The starting design was a nanobody against thioredoxin from a Candidatus Saccharibacteria bacterium. Structures and binding outcomes throughout were computed, not measured. Residues are numbered sequentially along each chain, not by an antibody scheme.

Target: MKLVILYRPLSEHGSKTEEFMREYRRIYPESKIEVIEIDTREGMAMASLYDVVQYPAILALRTDGSVADIWQGDNFPLMQEVLATTRT

Starting design: QVQLVESGGGSVQPGESLRLSCQASGRDFRDYSMAWYRQAPGKQRELVARINRSGVTQYGDSAWGRFTISRDNTRNTVYLQMTSLNVEDTAVYYCNGVRFLRSSSSRIADYWGRGTQVTVSS

The two are predicted to dock like this:
């Protein structure tokens, strides 16, 4: 399971997104997190493909790239919710 | 709740073509992002092609240039047109559908078909 995070680092949600990532890595240090800035070619393509319309966005992808869950917008999911998804 | 049923698999020779179909039951097919995955024996399941609700497509490395995904929202069907098949394309092909939900209790619902066998033998 991989976590993909789409956000804009120097934005209203940037600090909260970075705090979330630090806490996630602290709890799950073996985790795979891919960080993508939304104002890049890769970020725009990813957002279009997964129908992401709000930022920040957190995608939980299985190893084959299939979608396990997506959270988007200012209301971050509870850490426990994300961990429950990514451990499966 | 939706059921996905794949069809169109079979045995073919290298260089031939096949068209796979995936019929979705139920309403709201337009709200689904659809995909084809495949799994060969002893290999990890891999993305073949994806098509989102707006028709935007993505292809896995193994499918690039040879396969085309499309959808028909009036028939609740997604297709995979496979051309220039080779032995390495032998696998079970799975249909996948993902519906994006905006409730606090559920973010998405995803569904898988049972798969259809494609065999390419020389």
């Amino acid at each position: 399971m991989k976590l993909v995070i789409l956000y804009r680092p120097l934005s209203e949600h940037g600090s909260k997104t970075e705090e979330f990532m630090r806490e996630y890595r602290r709890i799950y240090p073996e985790s795979k997190i891919e960080v993508i800035e939304i104002d890049t070619r890769e970020g725009m393509a990813m957002a279009s493909l997964y129908d992401v319309v709000q930022y920040p966005a957190i995608l939980a992808l299985r190893t084959d790239g299939s979608v396990a869950d997506i959270w988007q917008g200012d209301n971050f999911p509870l850490m426990q919710e994300v961990l429950a998804t990514t451990r499966t | 709740q939706v059921q996905l049923v794949e069809s169109g698999g079979g045995s073919v020779q290298p260089g031939e073509s096949l068209r796979l179909s995936c019929q979705a039951s139920g309403r709201d097919f337009r709200d689904y992002s659809m995909a084809w995955y495949r799994q060969a024996p002893g290999k990890q399941r891999e993305l073949v092609a994806r098509i989102n609700r707006s028709g935007v497509t993505q292809y896995g490395d193994s499918a690039w240039g040879r396969f085309t995904i499309s959808r028909d929202n009036t028939r609740n069907t997604v297709y995979l047109q496979m051309t220039s098949l080779n032995v390495e394309d032998t696998a079970v092909y799975y249909c996948n559908g993902v519906r994006f939900l905006r409730s606090s209790s559920s973010r998405i619902a995803d569904y898988w078909g049972r798969g259809t066998q494609v065999t390419v033998s020389s």

The nanobody's CDR2 sat on the target's S48–D51, at the end of a helix. CDR3 lay along the target's A68–I70 strand and reached back to its R62 and Y50. Framework residues Y37, R45 and W112 covered the target loop containing D64 and S66. At each step, swaps were made in the incumbent, the best design so far.

## Step 1: Q58E/F100R/L101I/D110E

Binder Q58 rested on target L49, F100 on target Y50, D51 and I70, and D110 formed a salt bridge with target R62. L101 had no stable contact. Predicted binding was reduced, and the variant could not be placed reliably. Putting a charge against the nonpolar I70 may have contributed.

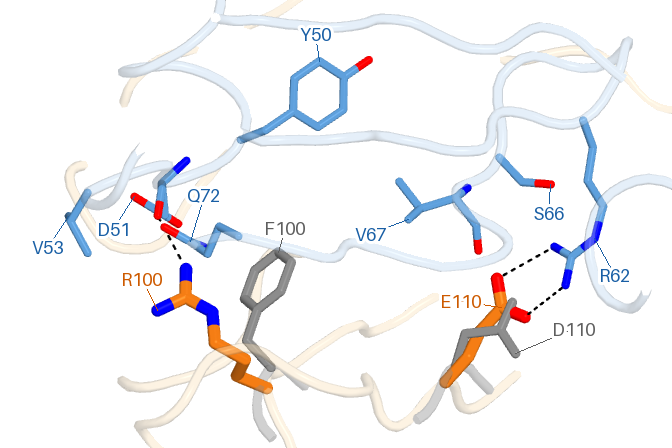
F100R and D110E with target Y50, D51 and R62; old side chains are gray, new ones orange and target residues blue. In every panel, a dashed line is a polar contact in that particular model; the description keeps to bonds found in a majority of the models.

## Step 2: R53Y/S104N

Binder R53 was salt-bridged to target D51, while S104 made no lasting contact. The pair reduced predicted binding and left the pose uncertain. Tyrosine cannot pair charges with an aspartate and may have fitted poorly there, but neither swap was tested alone.

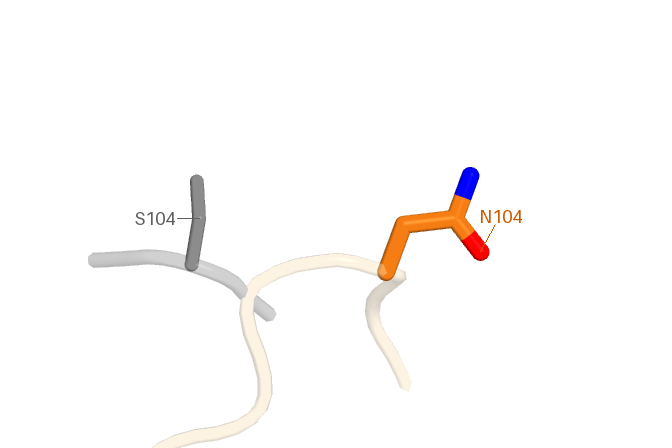
S104N laid onto the incumbent's pose, with no target residue close enough to draw.

## Step 3: R53K/R102T/R107G/D110P

Binder R53 and D110 paired with target D51 and R62, R107 lay on target D69, and R102 grazed target Q54 and Q72. Predicted binding was sharply reduced, with no dependable pose. Glycine adds flexibility and proline constrains the backbone, so either could have distorted CDR3.

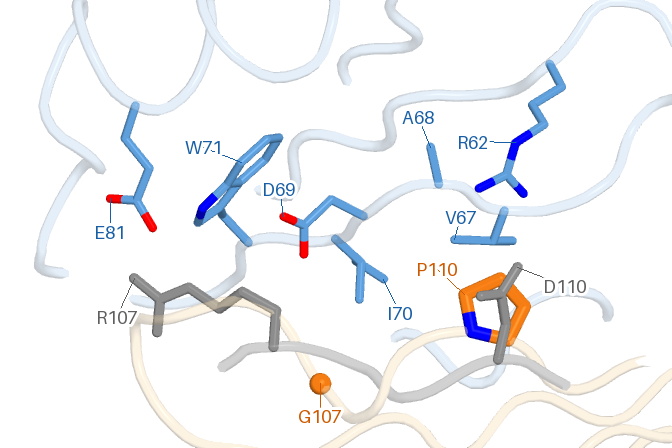
R107G and D110P with target R62, D69 and W71.

## Step 4: R50W/D110F

Binder R50 lay against target L49 and Y50 and hydrogen-bonded to the target's G65 backbone, while D110 paired with target R62. A large reduction in predicted binding followed, and the model settled on no pose. The bulky rings probably could not replace these polar links.

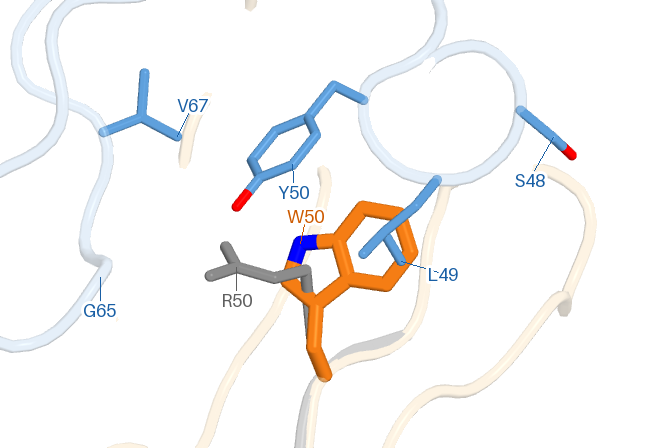
R50W laid onto the incumbent's pose, with target L49, Y50 and G65.

## Step 5: R107Y/D110L

Binder R107 touched target D69, and D110 held target R62. The variant had reduced predicted binding and no trustworthy placement. Each swap removed a charge facing an opposite one, a plausible cause.

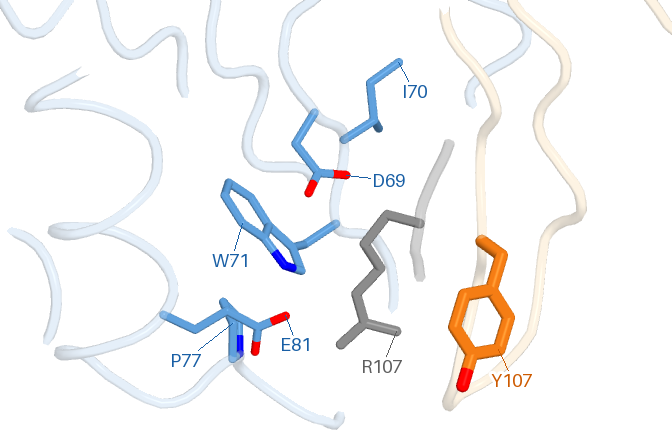
R107Y laid onto the incumbent's pose, with target D69, W71 and E81.

## Step 6: R53K/F100Q

Binder R53 paired with target D51, and F100 covered target Y50, D51 and I70. Predicted binding was essentially unchanged. K53 still touched D51 without a salt bridge, and Q100 hydrogen-bonded to target Q72 instead of making the ring's contacts. Position 100 apparently tolerated a neutral polar side chain.

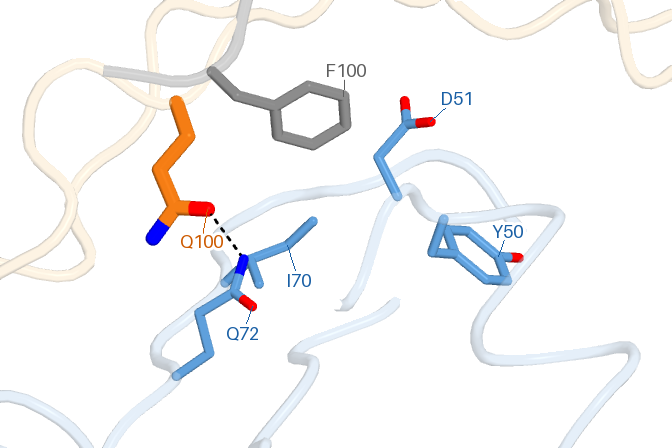
F100Q with target Y50, D51, I70 and Q72.

## Step 7: V98Y/F100H

Binder V98 had no consistent target contact, whereas F100 rested on target Y50, D51 and I70. Predicted binding was greatly improved, and this variant became the incumbent.

Y98 reached target V67 and I70, while H100 stayed on I70 and hydrogen-bonded to the target's Y50 backbone. Binder S33 and S106 gained hydrogen bonds to target D51 and the Q72 backbone, respectively. Tyrosine probably covered a nonpolar patch beyond valine's reach, and histidine combined a flat ring with polar atoms, though their shares could not be separated.

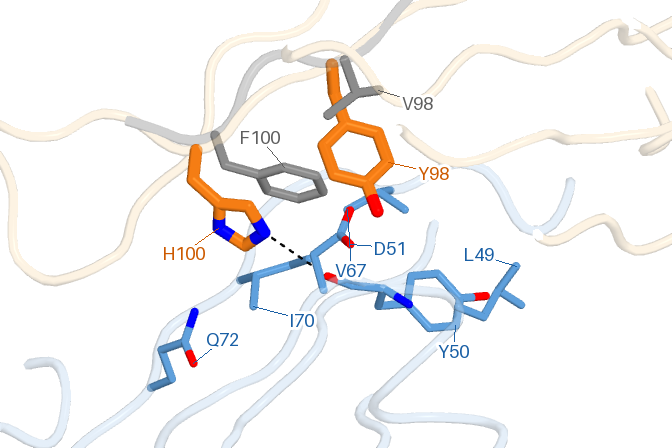
V98Y and F100H with target Y50, V67 and I70.

## Step 8: R50N/R53F/Y98T/I108S

Binder R50 bonded to target Y50 and G65, and R53 to target D51. Y98 covered target V67 and I70, and I108 ran along target V67–I70, with a backbone hydrogen bond to D69. Predicted binding was heavily reduced, and no pose was convincing. Shortening three interface side chains likely stripped away much of the packing.

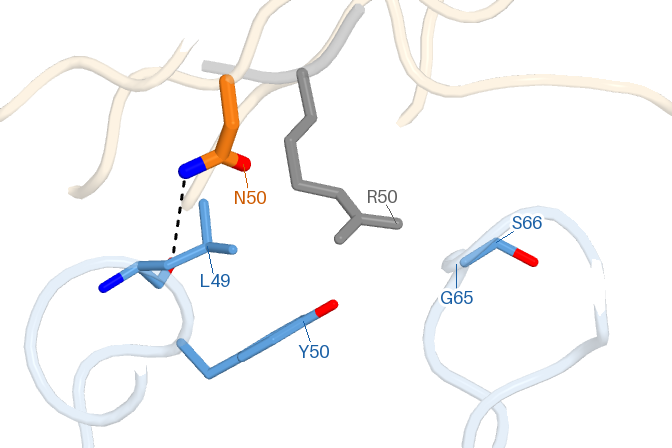
R50N with target L49, Y50 and G65.

## Step 9: S33K/Y98I

Binder S33 hydrogen-bonded to target D51, and Y98 sat on target V67 and I70. Together the swaps greatly reduced predicted binding, leaving the placement unresolved. Lysine may have been too long for serine's spot, or isoleucine too short to replace the ring.

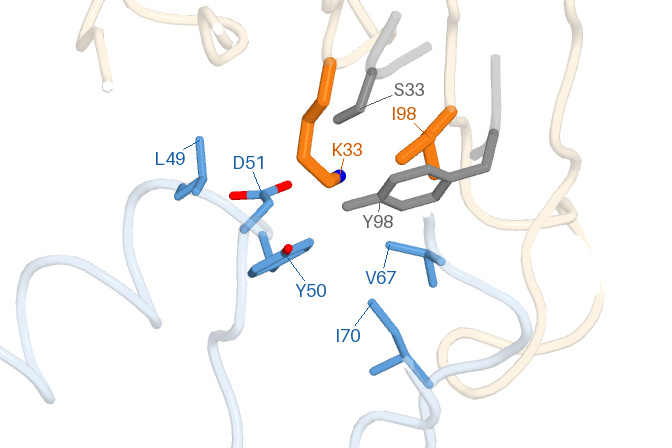
S33K and Y98I with target D51, V67 and I70.

## Step 10: R53K/R107I

Binder R53 and R107 were salt-bridged to target D51 and D69, respectively, and R107 also lay on target W71. Predicted binding was reduced. K53 kept only packing against D51, I107 merely brushed D69, and binder S106 lost target Q72. R53K had appeared without a net penalty in step 6, so R107I was the likelier cause.

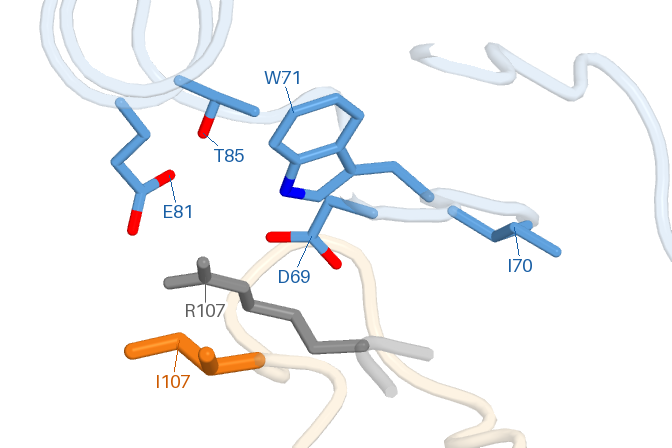
R107I with target D69, W71 and E81.

## Step 11: R53S/D110E

Binder R53 and D110 formed salt bridges with target D51 and R62, respectively. Predicted binding was improved, and both swaps were carried forward. S53 hydrogen-bonded to D51 through its side chain and backbone, E110 kept the bridge, and binder Y98 gained a bond to the target's Y50 backbone.

Glutamate's extra reach may have helped, which would put step 1's loss on the other swaps. The contacts were mixed, however: binder R50 and N52 each lost a hydrogen bond, and binder R45 came near the like-charged target R62.

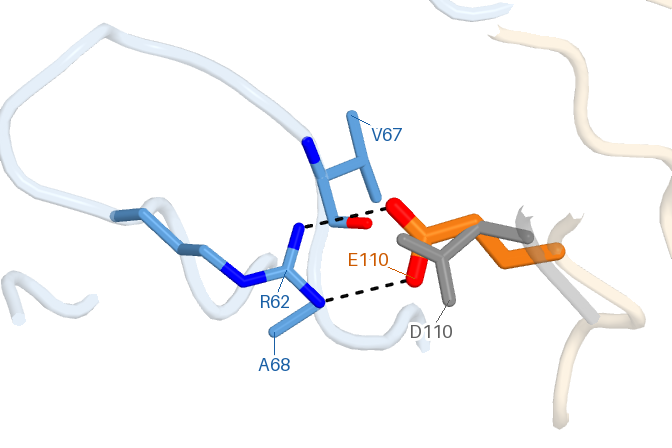
D110E with target R62, V67 and A68.

## Step 12: R50K/V56M

Binder R50 touched target L49 and Y50 and bonded to the target's G65 backbone, while V56 skimmed target S48 and L49. Predicted binding stayed about level, and the incumbent was kept. K50 remained on L49 and traded the G65 bond for one to Y50, and M56 settled onto S48 and L49. Gains and losses may have cancelled.

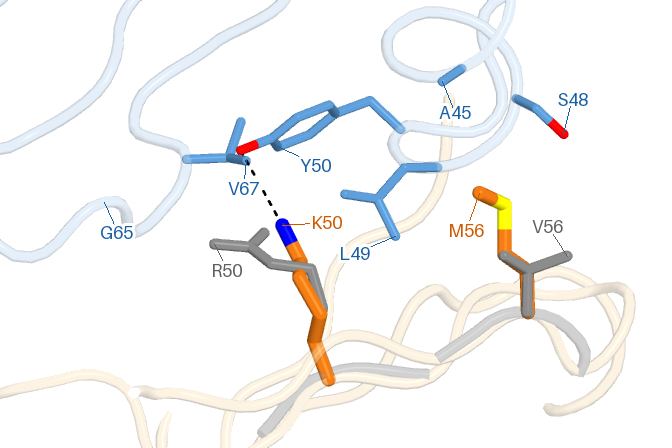
R50K and V56M with target S48, L49, Y50 and G65.

## Step 13: S33G/R50K/S54D/R107Y

Binder S33 bonded to target D51, which S54 only grazed, and R50 held target L49, Y50 and G65. R107 bridged target D69 and E81 and lay on W71. The result was steeply reduced predicted binding, without a credible pose. Likely causes included losing R107's charge and placing an acid beside D51.

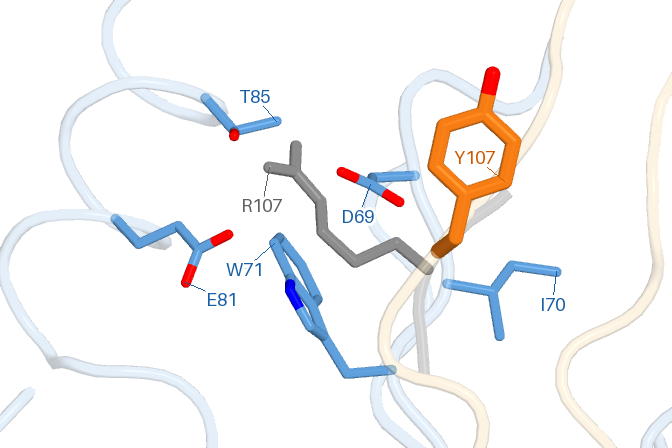
R107Y laid onto the incumbent's pose, with target D69, W71 and E81.

## Step 14: R50H/I108R

Binder R50 contacted target L49, Y50 and G65, and I108 lay on target V67, D69 and I70. Predicted binding was strongly reduced. H50 retained only L49. R108 bonded to the target's V67 and A68 backbone but brought positive charge near target R62, and neither it nor binder Y98 touched I70 any longer. Repulsion and lost packing probably outweighed the new hydrogen bonds.

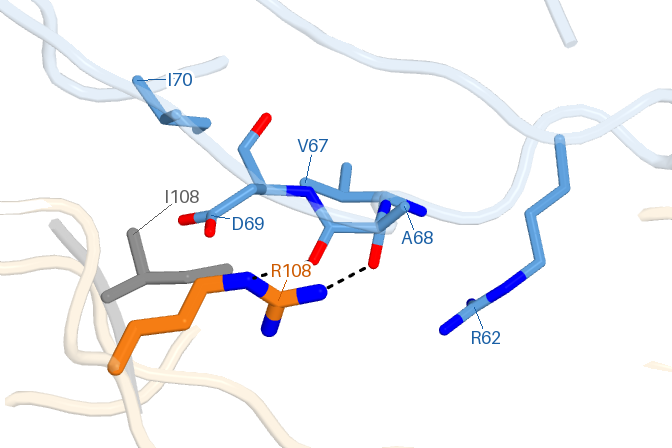
I108R with target R62, V67, A68, D69 and I70.

## Step 15: Y98W/S106G

Binder Y98 covered target V67 and I70 and bonded to the target's Y50 backbone. S106 touched target W71 and bonded to the Q72 backbone. There was little change in predicted binding, so the incumbent stood. W98 packed against Y50, V67 and I70, while G106 made only fleeting contact. Another large aromatic seemed acceptable at position 98.

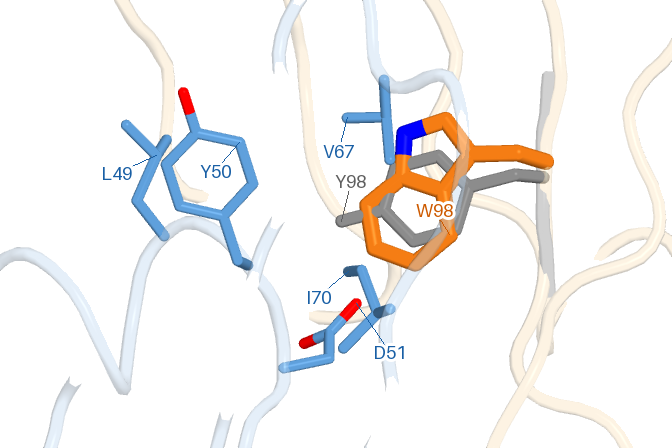
Y98W with target Y50, V67 and I70.

## Step 16: Y98W/E110N

Binder Y98 engaged target Y50, V67 and I70, and E110 paired with target R62. This combination reduced predicted binding. W98 packed as in step 15, but N110 exchanged the salt bridge for a hydrogen bond to the V67 backbone, and binder R107 lost its bridge to target E81. The comparison pointed to the missing acid at position 110.

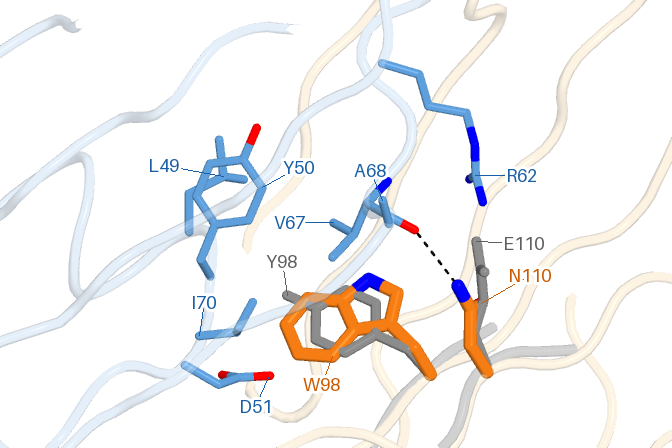
Y98W and E110N with target Y50, R62, V67 and I70.

## Step 17: S33D/S54P/S106D/R107T

Binder S33 bonded to target D51, and S54 lay at its edge. S106 contacted target W71 and Q72, and R107 paired with target D69 and E81. Predicted binding was markedly reduced, and the pose was indeterminate. Adding two acids and removing an arginine probably set the binder against these acidic target residues.

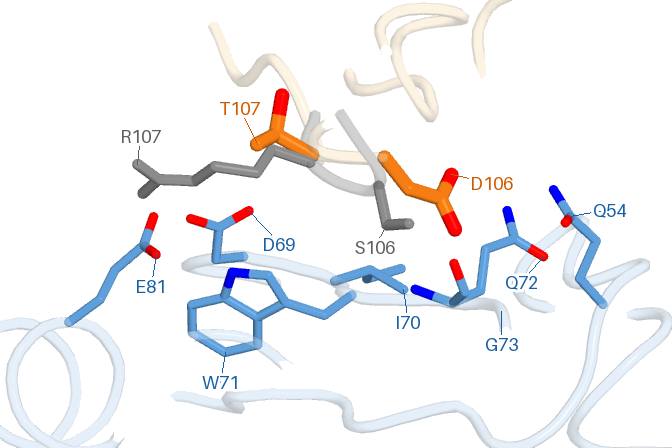
S106D and R107T laid onto the incumbent's pose, with target D69, W71, Q72 and E81.

## Step 18: D31L/S53R/V56I/S104G

Binder D31 had no steady contact, S53 hydrogen-bonded to target D51, V56 skimmed target S48 and L49, and S104 grazed target N75. The swaps improved predicted binding and were retained.

I56 packed on S48, the restored R53 touched D51 without a salt bridge, and L31 and G104 held no stable contacts. Binder R50 and N52 gained hydrogen bonds to target Y50, L49 and D51, while binder Y98 and S106 each lost one. CDR2 may have seated better, but the contacts did not single out a cause.

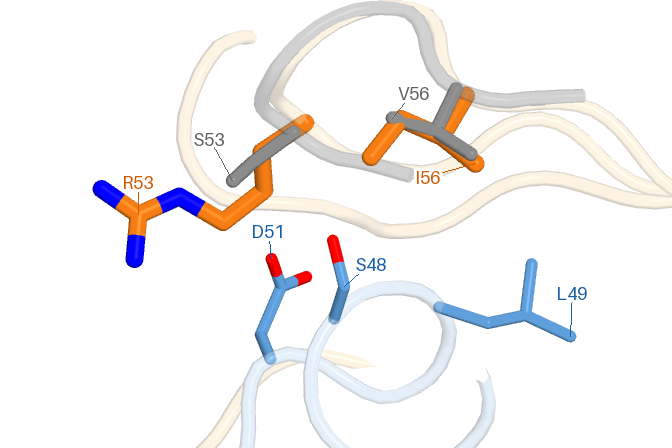
S53R and V56I with target S48, L49 and D51.

## The resulting design

The step 18 variant was the best overall, with a confidently modelled interface and predicted binding greatly improved over the start. Its net swaps were D31L/V56I/V98Y/F100H/S104G/D110E.

Final design: QVQLVESGGGSVQPGESLRLSCQASGRDFRLYSMAWYRQAPGKQRELVARINRSGITQYGDSAWGRFTISRDNTRNTVYLQMTSLNVEDTAVYYCNGYRHLRSGSSRIAEYWGRGTQVTVSS

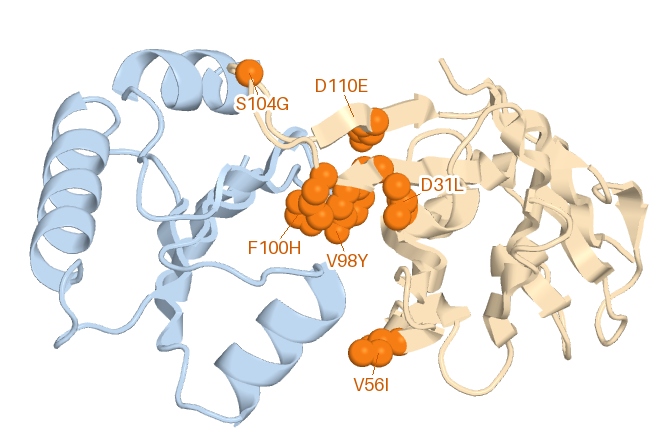
The final complex, with the target pale blue, the binder pale orange and side chains differing from the start as orange spheres.

The predictions favored covering the target's V67 and I70 with a large aromatic at binder position 98 and isoleucine at 108, with histidine at 100 bonding to the target's Y50 backbone and Q72. They also favored an acid at binder 110 facing target R62, and arginine at 107 along target D69 and W71.

Against target S48–D51, the favored binder residues were a long, basic side chain at 50, serine at 33 and the untouched N52. Position 53 accepted serine or arginine, so a salt bridge there seemed optional. Binder Y37, R45 and W112 held the target's D64–S66 loop but were never varied.

Predicted binding was reduced in variants with smaller, nonaromatic residues at binder 98, a neutral residue at 107 or 110, rings at 50 or 53, or arginine at 108 near target R62. The same held for added acids near target D51, D69 and E81. Because swaps always came in groups, these were trends rather than isolated effects.